Researcher: The target is an acylphosphatase from Verrucomicrobiota.

Target sequence: MRSRILYYGRVQGVGFRWNVAEIVKNFQLTGLVQNLPNGSVEVVLEGTDAEIKKASVAIDRKMKRYWTNREMESRNGEAHFSDFSIERRNR

Starting nanobody, numbered sequentially like the target: QVQLVESGGGLVQAGDSLRLSCAASGRTSSLDAMGWFRQAPGKERERVASIYSRDGSTDYADSVKGRFTISRDNAKRTLYLQMNTLKPEDTAVYYCAADDDDGEMYWGQGTQVTVSS

Computed backbone of the complex, before any changes:
């Protein structure tokens, strides 16, 4: 399973990416986290539904004071990611 | 680009204090986060402490809370880690790290901290 989560609010420059990376280390998950040009943070998690759910709850709670809204989409499919990384924003 | 150079490591006894410094040079105005990571022999590198540019907020590993303090001096472009009440399990190579607003990650060369019992 792969889930894409968009976090909105005052979410950039507050350690969102570093905290997501630290949290994901505790789970059997791959994917990425990155800043988007519109000021949001994108988190992509790939793994079992149970691991994605646990990690997303931990992220939501850790960063609660910064985000005001989030959107989540999930789909099944072949593995797309081999690790978890903080991704460079396209220019 | 950004260069990071750590200093202040050494050999100390359990219970001692030590202060690490990280001098940053280059294009430092775009940095979103700075922090300290450590790696002990046979272990993965772990975050010790971090500080964030937008609000000055900090994060600490549970194992160092109340003993270590991260701070920065923006005028000197220097990051500090004050390490109090050191324990043998704090023995590691300590790395300064930073990322910029594009997600580029920068690392220093590391400084050894050894705490004898």
């Amino acid at each position: 399973m792969r889930s894409r989560i968009l976090y909105y609010g005052r979410v950039q420059g507050v350690g969102f990416r570093w905290n997501v990376a630290e949290i994901v280390k505790n789970f059997q998950l791959t994917g990425l986290v990155q800043n988007l040009p519109n000021g949001s943070v994108e988190v992509v998690l790939e793994g079992t539904d149970a691991e994605i759910k646990k990690a997303s709850v931990a992220i939501d709670r850790k960063m609660k004071r910064y985000w005001t809204n989030r959107e989540m989409e999930s789909r099944n499919g072949e593995a797309h990611f081999s690790d978890f990384s903080i991704e460079r924003r396209n220019r | 680009q950004v260069q990071l150079v750590e200093s202040g490591g050494g050999l100390v006894q359990a219970g001692d204090s030590l202060r690490l410094s990280c001098a940053a040079s280059g294009r430092t105005s775009s940095l979103d986060a700075m922090g300290w990571f450590r790696q002990a022999p046979g272990k993965e590198r772990e975050r010790v402490a971090s500080i964030y540019s937008r609000d000055g907020s900090t994060d600490y590993a549970d194992s160092v809370k109340g003993r270590f303090t991260i701070s920065r001096d923006n005028a000197k472009r220097t990051l500090y880690l004050q390490m109090n009440t050191l324990k043998p399990e704090d023995t590691a190579v300590y790395y300064c790290a930073a990322d910029d607003d594009d997600g580029e990650m920068y690392w220093g060369q590391g400084t050894q901290v050894t705490v004898s019992s």

Modeller: All structures and outcomes here are computed from models of the interface, not measured.

Researcher: The first trial makes G35→E + D55→Y + E104→D in the nanobody. G35 in CDR1 grazes target W18, D55 in CDR2 hydrogen-bonds to target Y66, and E104 in CDR3 forms a salt bridge with target R88. What happens?

Modeller: Predicted binding is far weaker, with no reliable pose, so the starting design remains the current lead. The three effects cannot be separated.

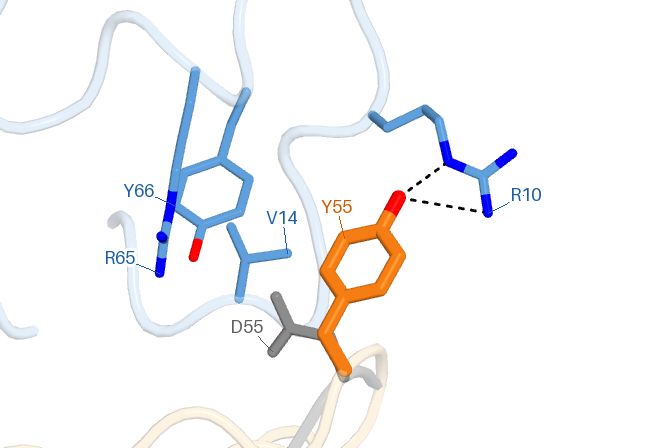
D55→Y near target R65 and Y66, with the old side chain gray, the new one orange and target residues blue. Throughout, dashed lines are the polar contacts of just the one model drawn; the text follows the consensus of the predictions, so the two can differ.

Researcher: What about S57→F + D99→E + D101→Q? S57 brushes target V14 and Y66. D99 pairs with target R17, and both packs against and hydrogen-bonds to W18. D101 lightly contacts target R17, N35 and R89.

Modeller: It ranks worse. Its placement is uncertain, leaving no contacts to interpret.

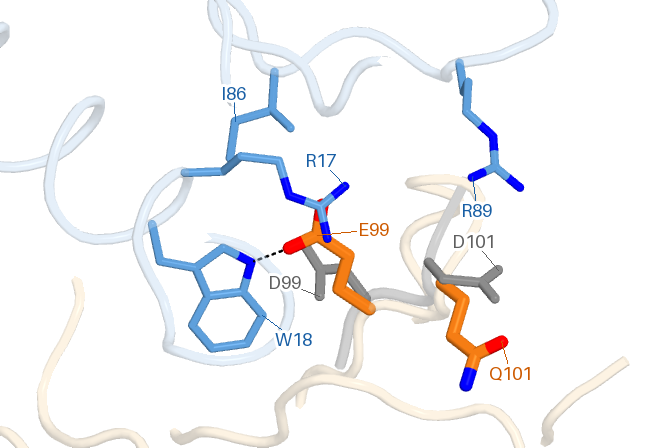
D99→E + D101→Q near target R17, W18, I86 and R89.

Researcher: And G103→N? This CDR3 glycine skims target R17 and I86 through R88.

Modeller: Predicted binding is essentially unchanged, so the current lead stays. Asparagine hydrogen-bonds to target R17 and the N35 backbone, and rests against Q34, N35, E87 and R88. Perhaps these gains only repay the cost of shedding water and losing glycine's flexibility.

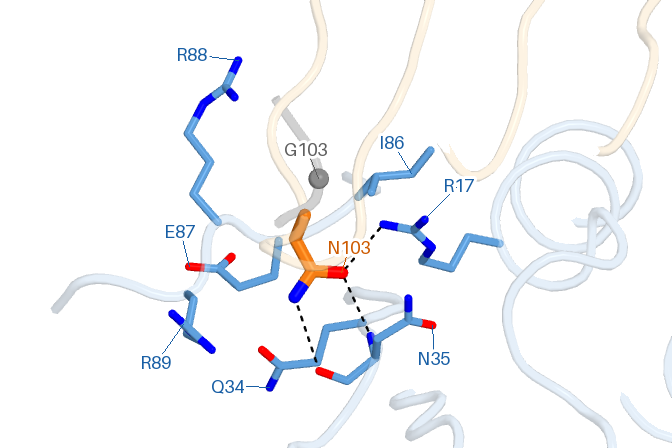
G103→N near target R17, Q34, N35, E87 and R88.

Researcher: D32→Y replaces a CDR1 aspartate that lies against target G13 and forms a salt bridge with R17.

Modeller: That is a much poorer predicted binder, without a dependable pose. Tyrosine cannot balance the arginine's charge and may be too bulky here.

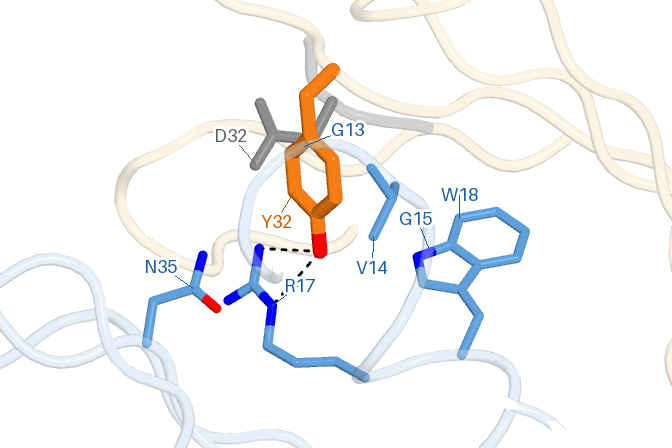
D32→Y near target G13, G15 and R17.

Researcher: How about Y52→F in CDR2? The tyrosine sits against target V14, G15 and W18.

Modeller: It ranks far worse and has no trustworthy placement. Only the hydroxyl is removed, which suggests it matters, though the starting contacts do not show why.

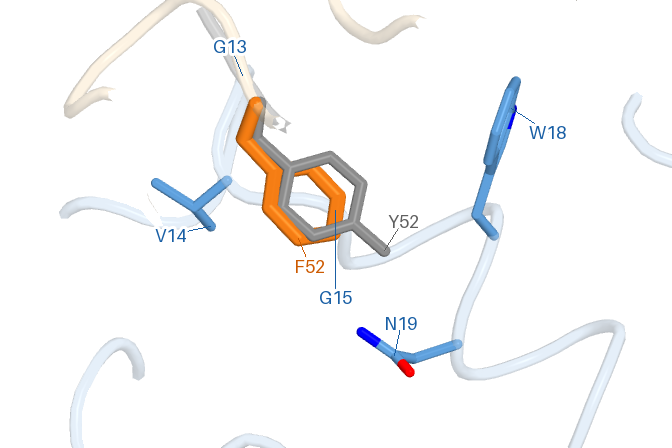
Y52→F laid onto the starting pose, near target V14, G15, W18 and N19.

Researcher: G103→Y puts a ring where glycine skims target R17 and I86 through R88.

Modeller: Predicted binding is reduced. Tyrosine packs only against target R88. Since asparagine is tolerated, the large ring may simply fit poorly.

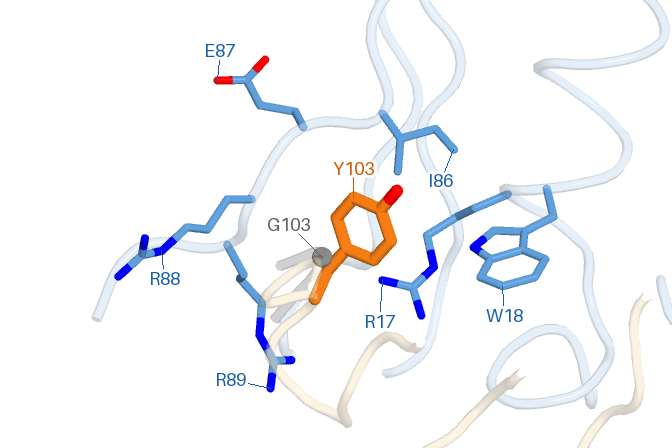
G103→Y near target R17, I86, E87 and R88.

Researcher: What does D99→L do on its own? The aspartate has that salt bridge to target R17, plus the hydrogen bond and packing with W18.

Modeller: Predicted binding is stronger, and this becomes the current lead. Leucine nestles against target R17, W18 and I86, and binder A97 now meets W18. The tryptophan, isoleucine and arginine's hydrocarbon stem probably form a patch where a nonpolar side chain is worth more than a salt bridge.

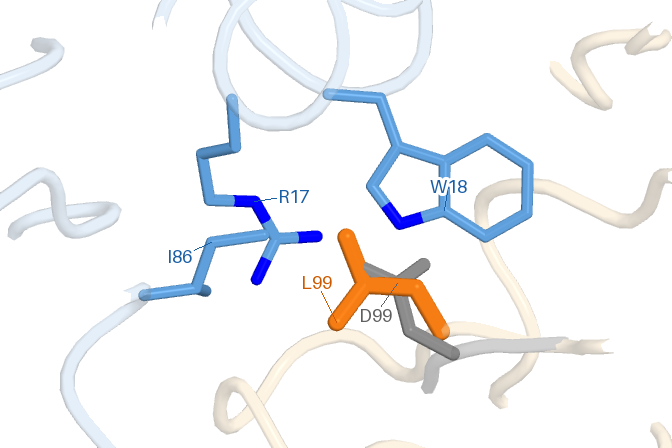
D99→L near target R17, W18 and I86.

Researcher: M105→E changes a CDR3 methionine that leans on target W18.

Modeller: It ranks better and is carried forward with L99. Glutamate hydrogen-bonds to target W18, although binder E104 stops packing against R88. It plausibly gives the tryptophan's ring NH a partner, which leucine at 99 cannot provide.

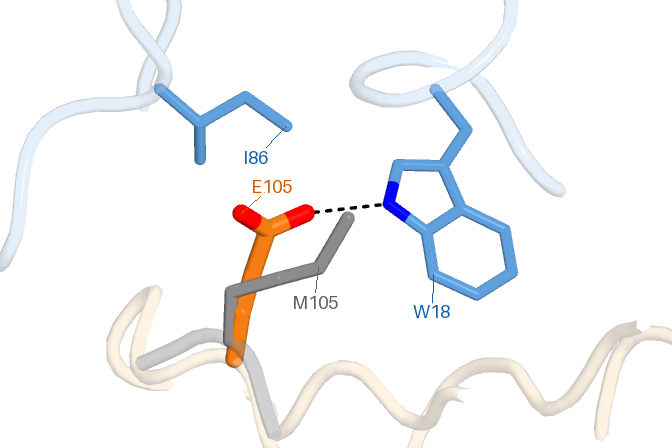
M105→E near target W18 and I86.

Researcher: And L99→Q, where leucine contacts target R17, W18 and I86?

Modeller: Predicted binding is weaker, so leucine stays. Glutamine touches the same residues and adds a hydrogen bond to R17, while binder D32 loses one to target N35. Burying a polar group here probably costs more than the new bond returns.

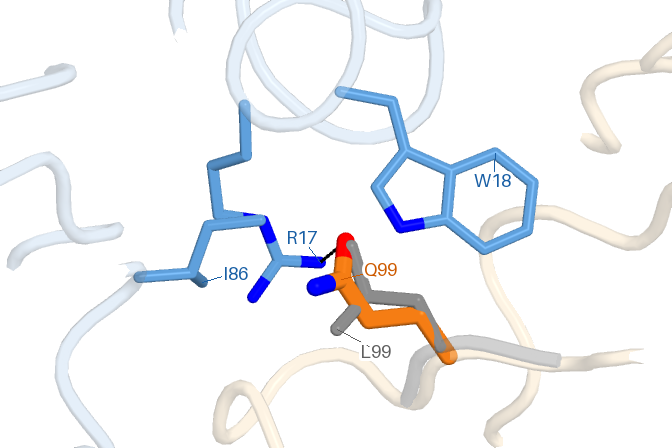
L99→Q near target R17, W18 and I86.

Researcher: Consider Y52→F + D55→L + S57→K. Y52 rests on target V14 and G15. D55 and S57 both hydrogen-bond to target Y66, and D55 also packs against it.

Modeller: Predicted binding is sharply reduced, and the pose is unresolved. Y52→F is damaging alone in the starting design, so this says little about the other two.

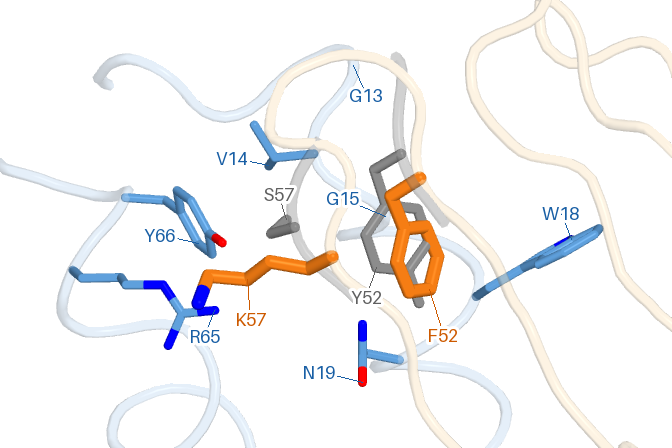
Y52→F + S57→K near target V14, G15, R65 and Y66.

Researcher: What about S53→I? This CDR2 serine only just reaches target G13.

Modeller: It is a poorer predicted binder. Isoleucine makes no closer contact. Binder E104 regains its packing with target R88, but D32 loses its bond to target N35, and D55 its packing with Y66. Branching near the backbone may disturb the loop.

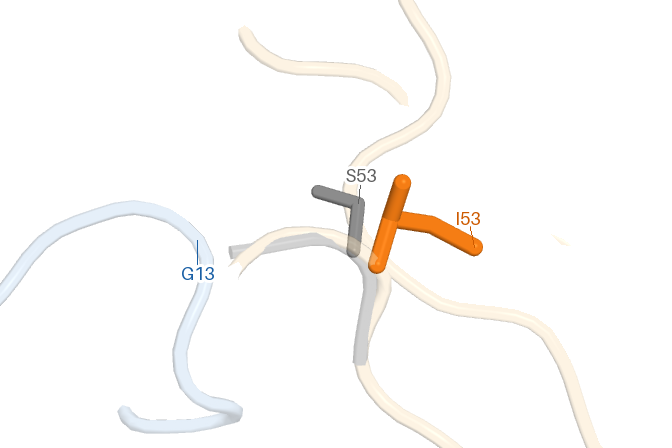
S53→I near target G13.

Researcher: Now R54→N + D59→R + G103→H. R54 lies along target R10, G13 and V14, close to R10's like charge, and hydrogen-bonds to the Q12 and G13 backbone. D59 bonds to target N19 and pairs with K62. G103 still skims target R17 and I86 through R88.

Modeller: It ranks much worse, with no credible pose. Shortening R54 could cost packing, and arginine at 59 could repel target K62, but neither is isolated.

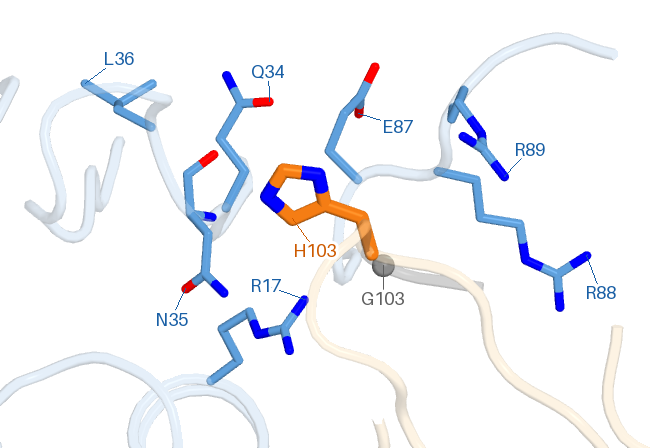
G103→H near target R17, N35, E87 and R88.

Researcher: How does A33→V + S53→Y + S57→G fare? A33 in CDR1 contacts target W18, S53 grazes target G13, and S57 hydrogen-bonds to target Y66.

Modeller: Predicted binding is improved, and all three join the current lead. V33 covers target G15 as well as W18, Y53 makes a backbone-to-backbone bond with G13, and G57 only brushes Y66. Binder D32 trades its bond to target N35 for bonds to the G13 and G15 backbone. Binder Y52 gains a bond to target N19, while framework R47 lets go of N19 and E22. The nanobody seems to sit more snugly on the target's glycine-rich loop, though no single substitution can take the credit.

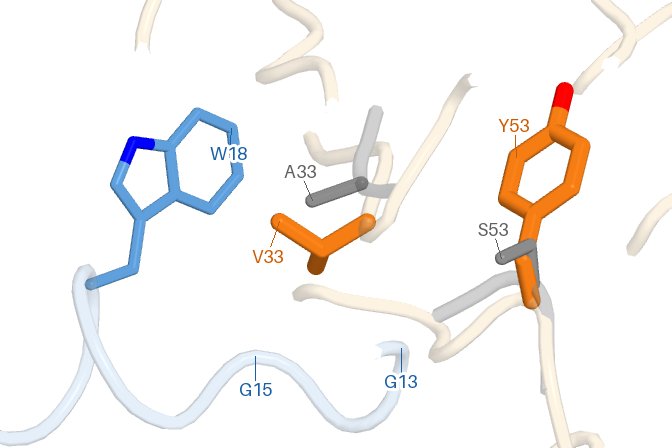
A33→V + S53→Y near target G13, G15 and W18.

Researcher: And V33→A + L99→E + D101→E? V33 packs against target G15 and W18, and L99 against R17, W18 and I86. D101's backbone bonds to target R17 and N35.

Modeller: Predicted binding is much weaker. E99 keeps the packing and forms a salt bridge with target R17, but A33 loses G15 and E101 keeps only the N35 bond. Binder D32 loses its bonds to the target backbone and Y52 its packing with Y66, while binder R47 and D59 regain bonds to target N19. This fits a nonpolar preference at 99, though the effects are mixed together.

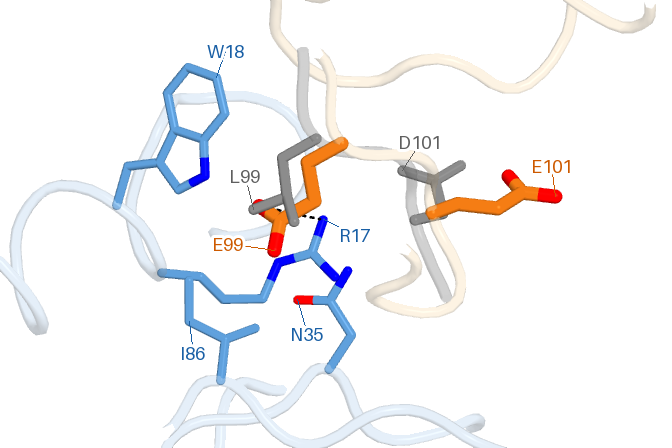
L99→E + D101→E near target R17, W18, N35 and I86.

Researcher: What of G35→D + R54→K + D59→T? G35 grazes target W18, R54 runs along the target's R10 to V14 loop, and D59 pairs with target K62.

Modeller: This is a far poorer predicted binder, with no settled pose. Keeping a positive charge at 54 does not preserve it, but the cause could lie at any of the three sites.

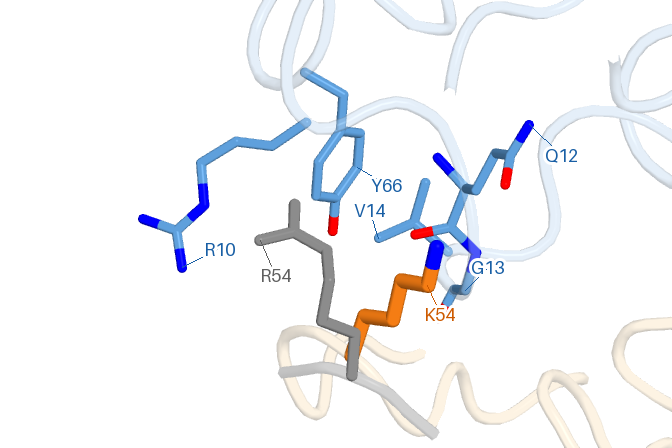
R54→K laid onto the current lead's pose, near target R10, Q12, G13 and V14.

Researcher: G35→F + R54→S + D59→N alters those same contacts with target W18, the loop and K62.

Modeller: It ranks far worse too, and cannot be placed reliably. A ring at 35 may crowd target W18, and the salt bridge is no longer possible, but their shares are unknown.

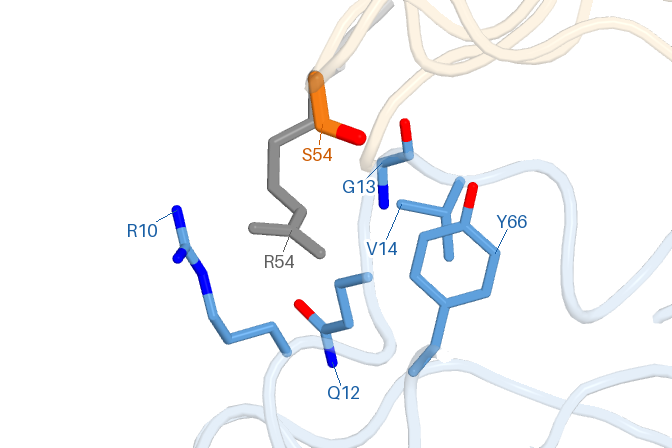
R54→S laid onto the current lead's pose, near target R10, Q12, G13 and V14.

Researcher: And Y52→F + R54→S + D102→N? Y52 contacts target V14, G15 and Y66 and bonds to N19. R54 lines the target loop. D102 holds target R89 through a backbone bond and a salt bridge.

Modeller: Predicted binding is greatly reduced. F52 loses target N19 and Y66, S54 holds only G13, and N102 keeps just the backbone bond. Binder Y53 loses its bond to target G13, and D55 its hold on Y66. A new salt bridge from binder R47 to target E22 apparently cannot offset so many losses.

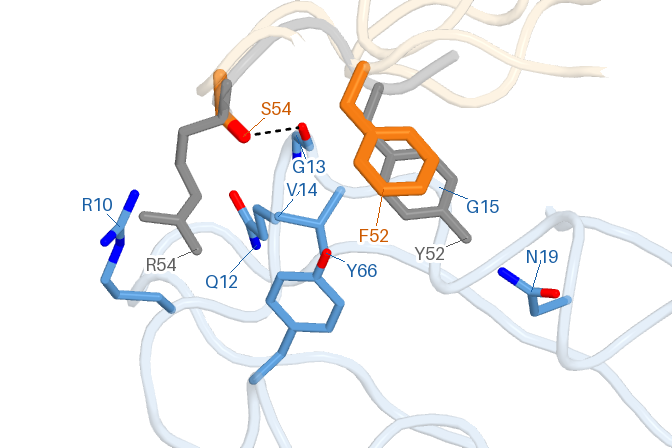
R54→S + Y52→F near target R10, G13, V14, N19 and Y66.

Researcher: Which design is best overall?

Modeller: The current lead, carrying A33→V + S53→Y + S57→G + D99→L + M105→E. It ranks far better than the start, and its interface is confidently predicted.

Final sequence: QVQLVESGGGLVQAGDSLRLSCAASGRTSSLDVMGWFRQAPGKERERVASIYYRDGGTDYADSVKGRFTISRDNAKRTLYLQMNTLKPEDTAVYYCAALDDDGEEYWGQGTQVTVSS

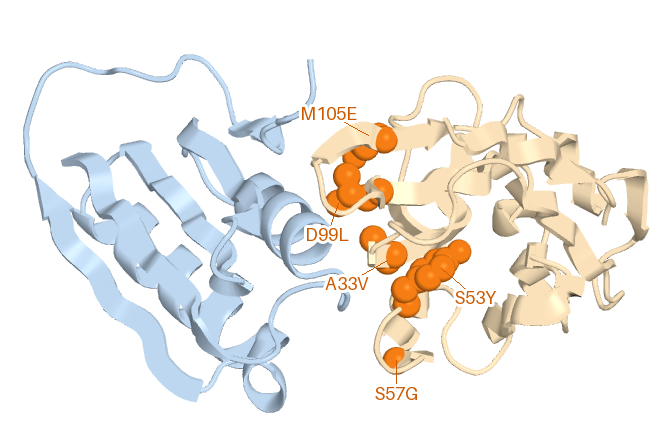
The final complex, with the target pale blue, the binder pale orange and the substituted side chains as orange spheres.

Researcher: What does this target want from a binder?

Modeller: The predictions favor surrounding target W18 with nonpolar side chains and giving it a hydrogen-bond partner. Binder L99 and E105 have the clearest support, with V33, F37, S50 and A97 completing the packing. Along the target's G13 to G15 loop, they favor acidic D32, which also pairs with R17, and Y52 with its hydroxyl.

Binder R54 on that loop, and the aspartates at 55, 59 and 102 facing target R65, K62 and R89, look worth keeping, though they change only in combinations. The same caution applies to G35, and to V33, Y53 and G57, which are supported as a set.

The predictions argue against polar residues at 99, isoleucine at 53, phenylalanine at 52, and tyrosine at 32 or 103. An extra hydrogen bond or salt bridge is not enough by itself to improve predicted binding.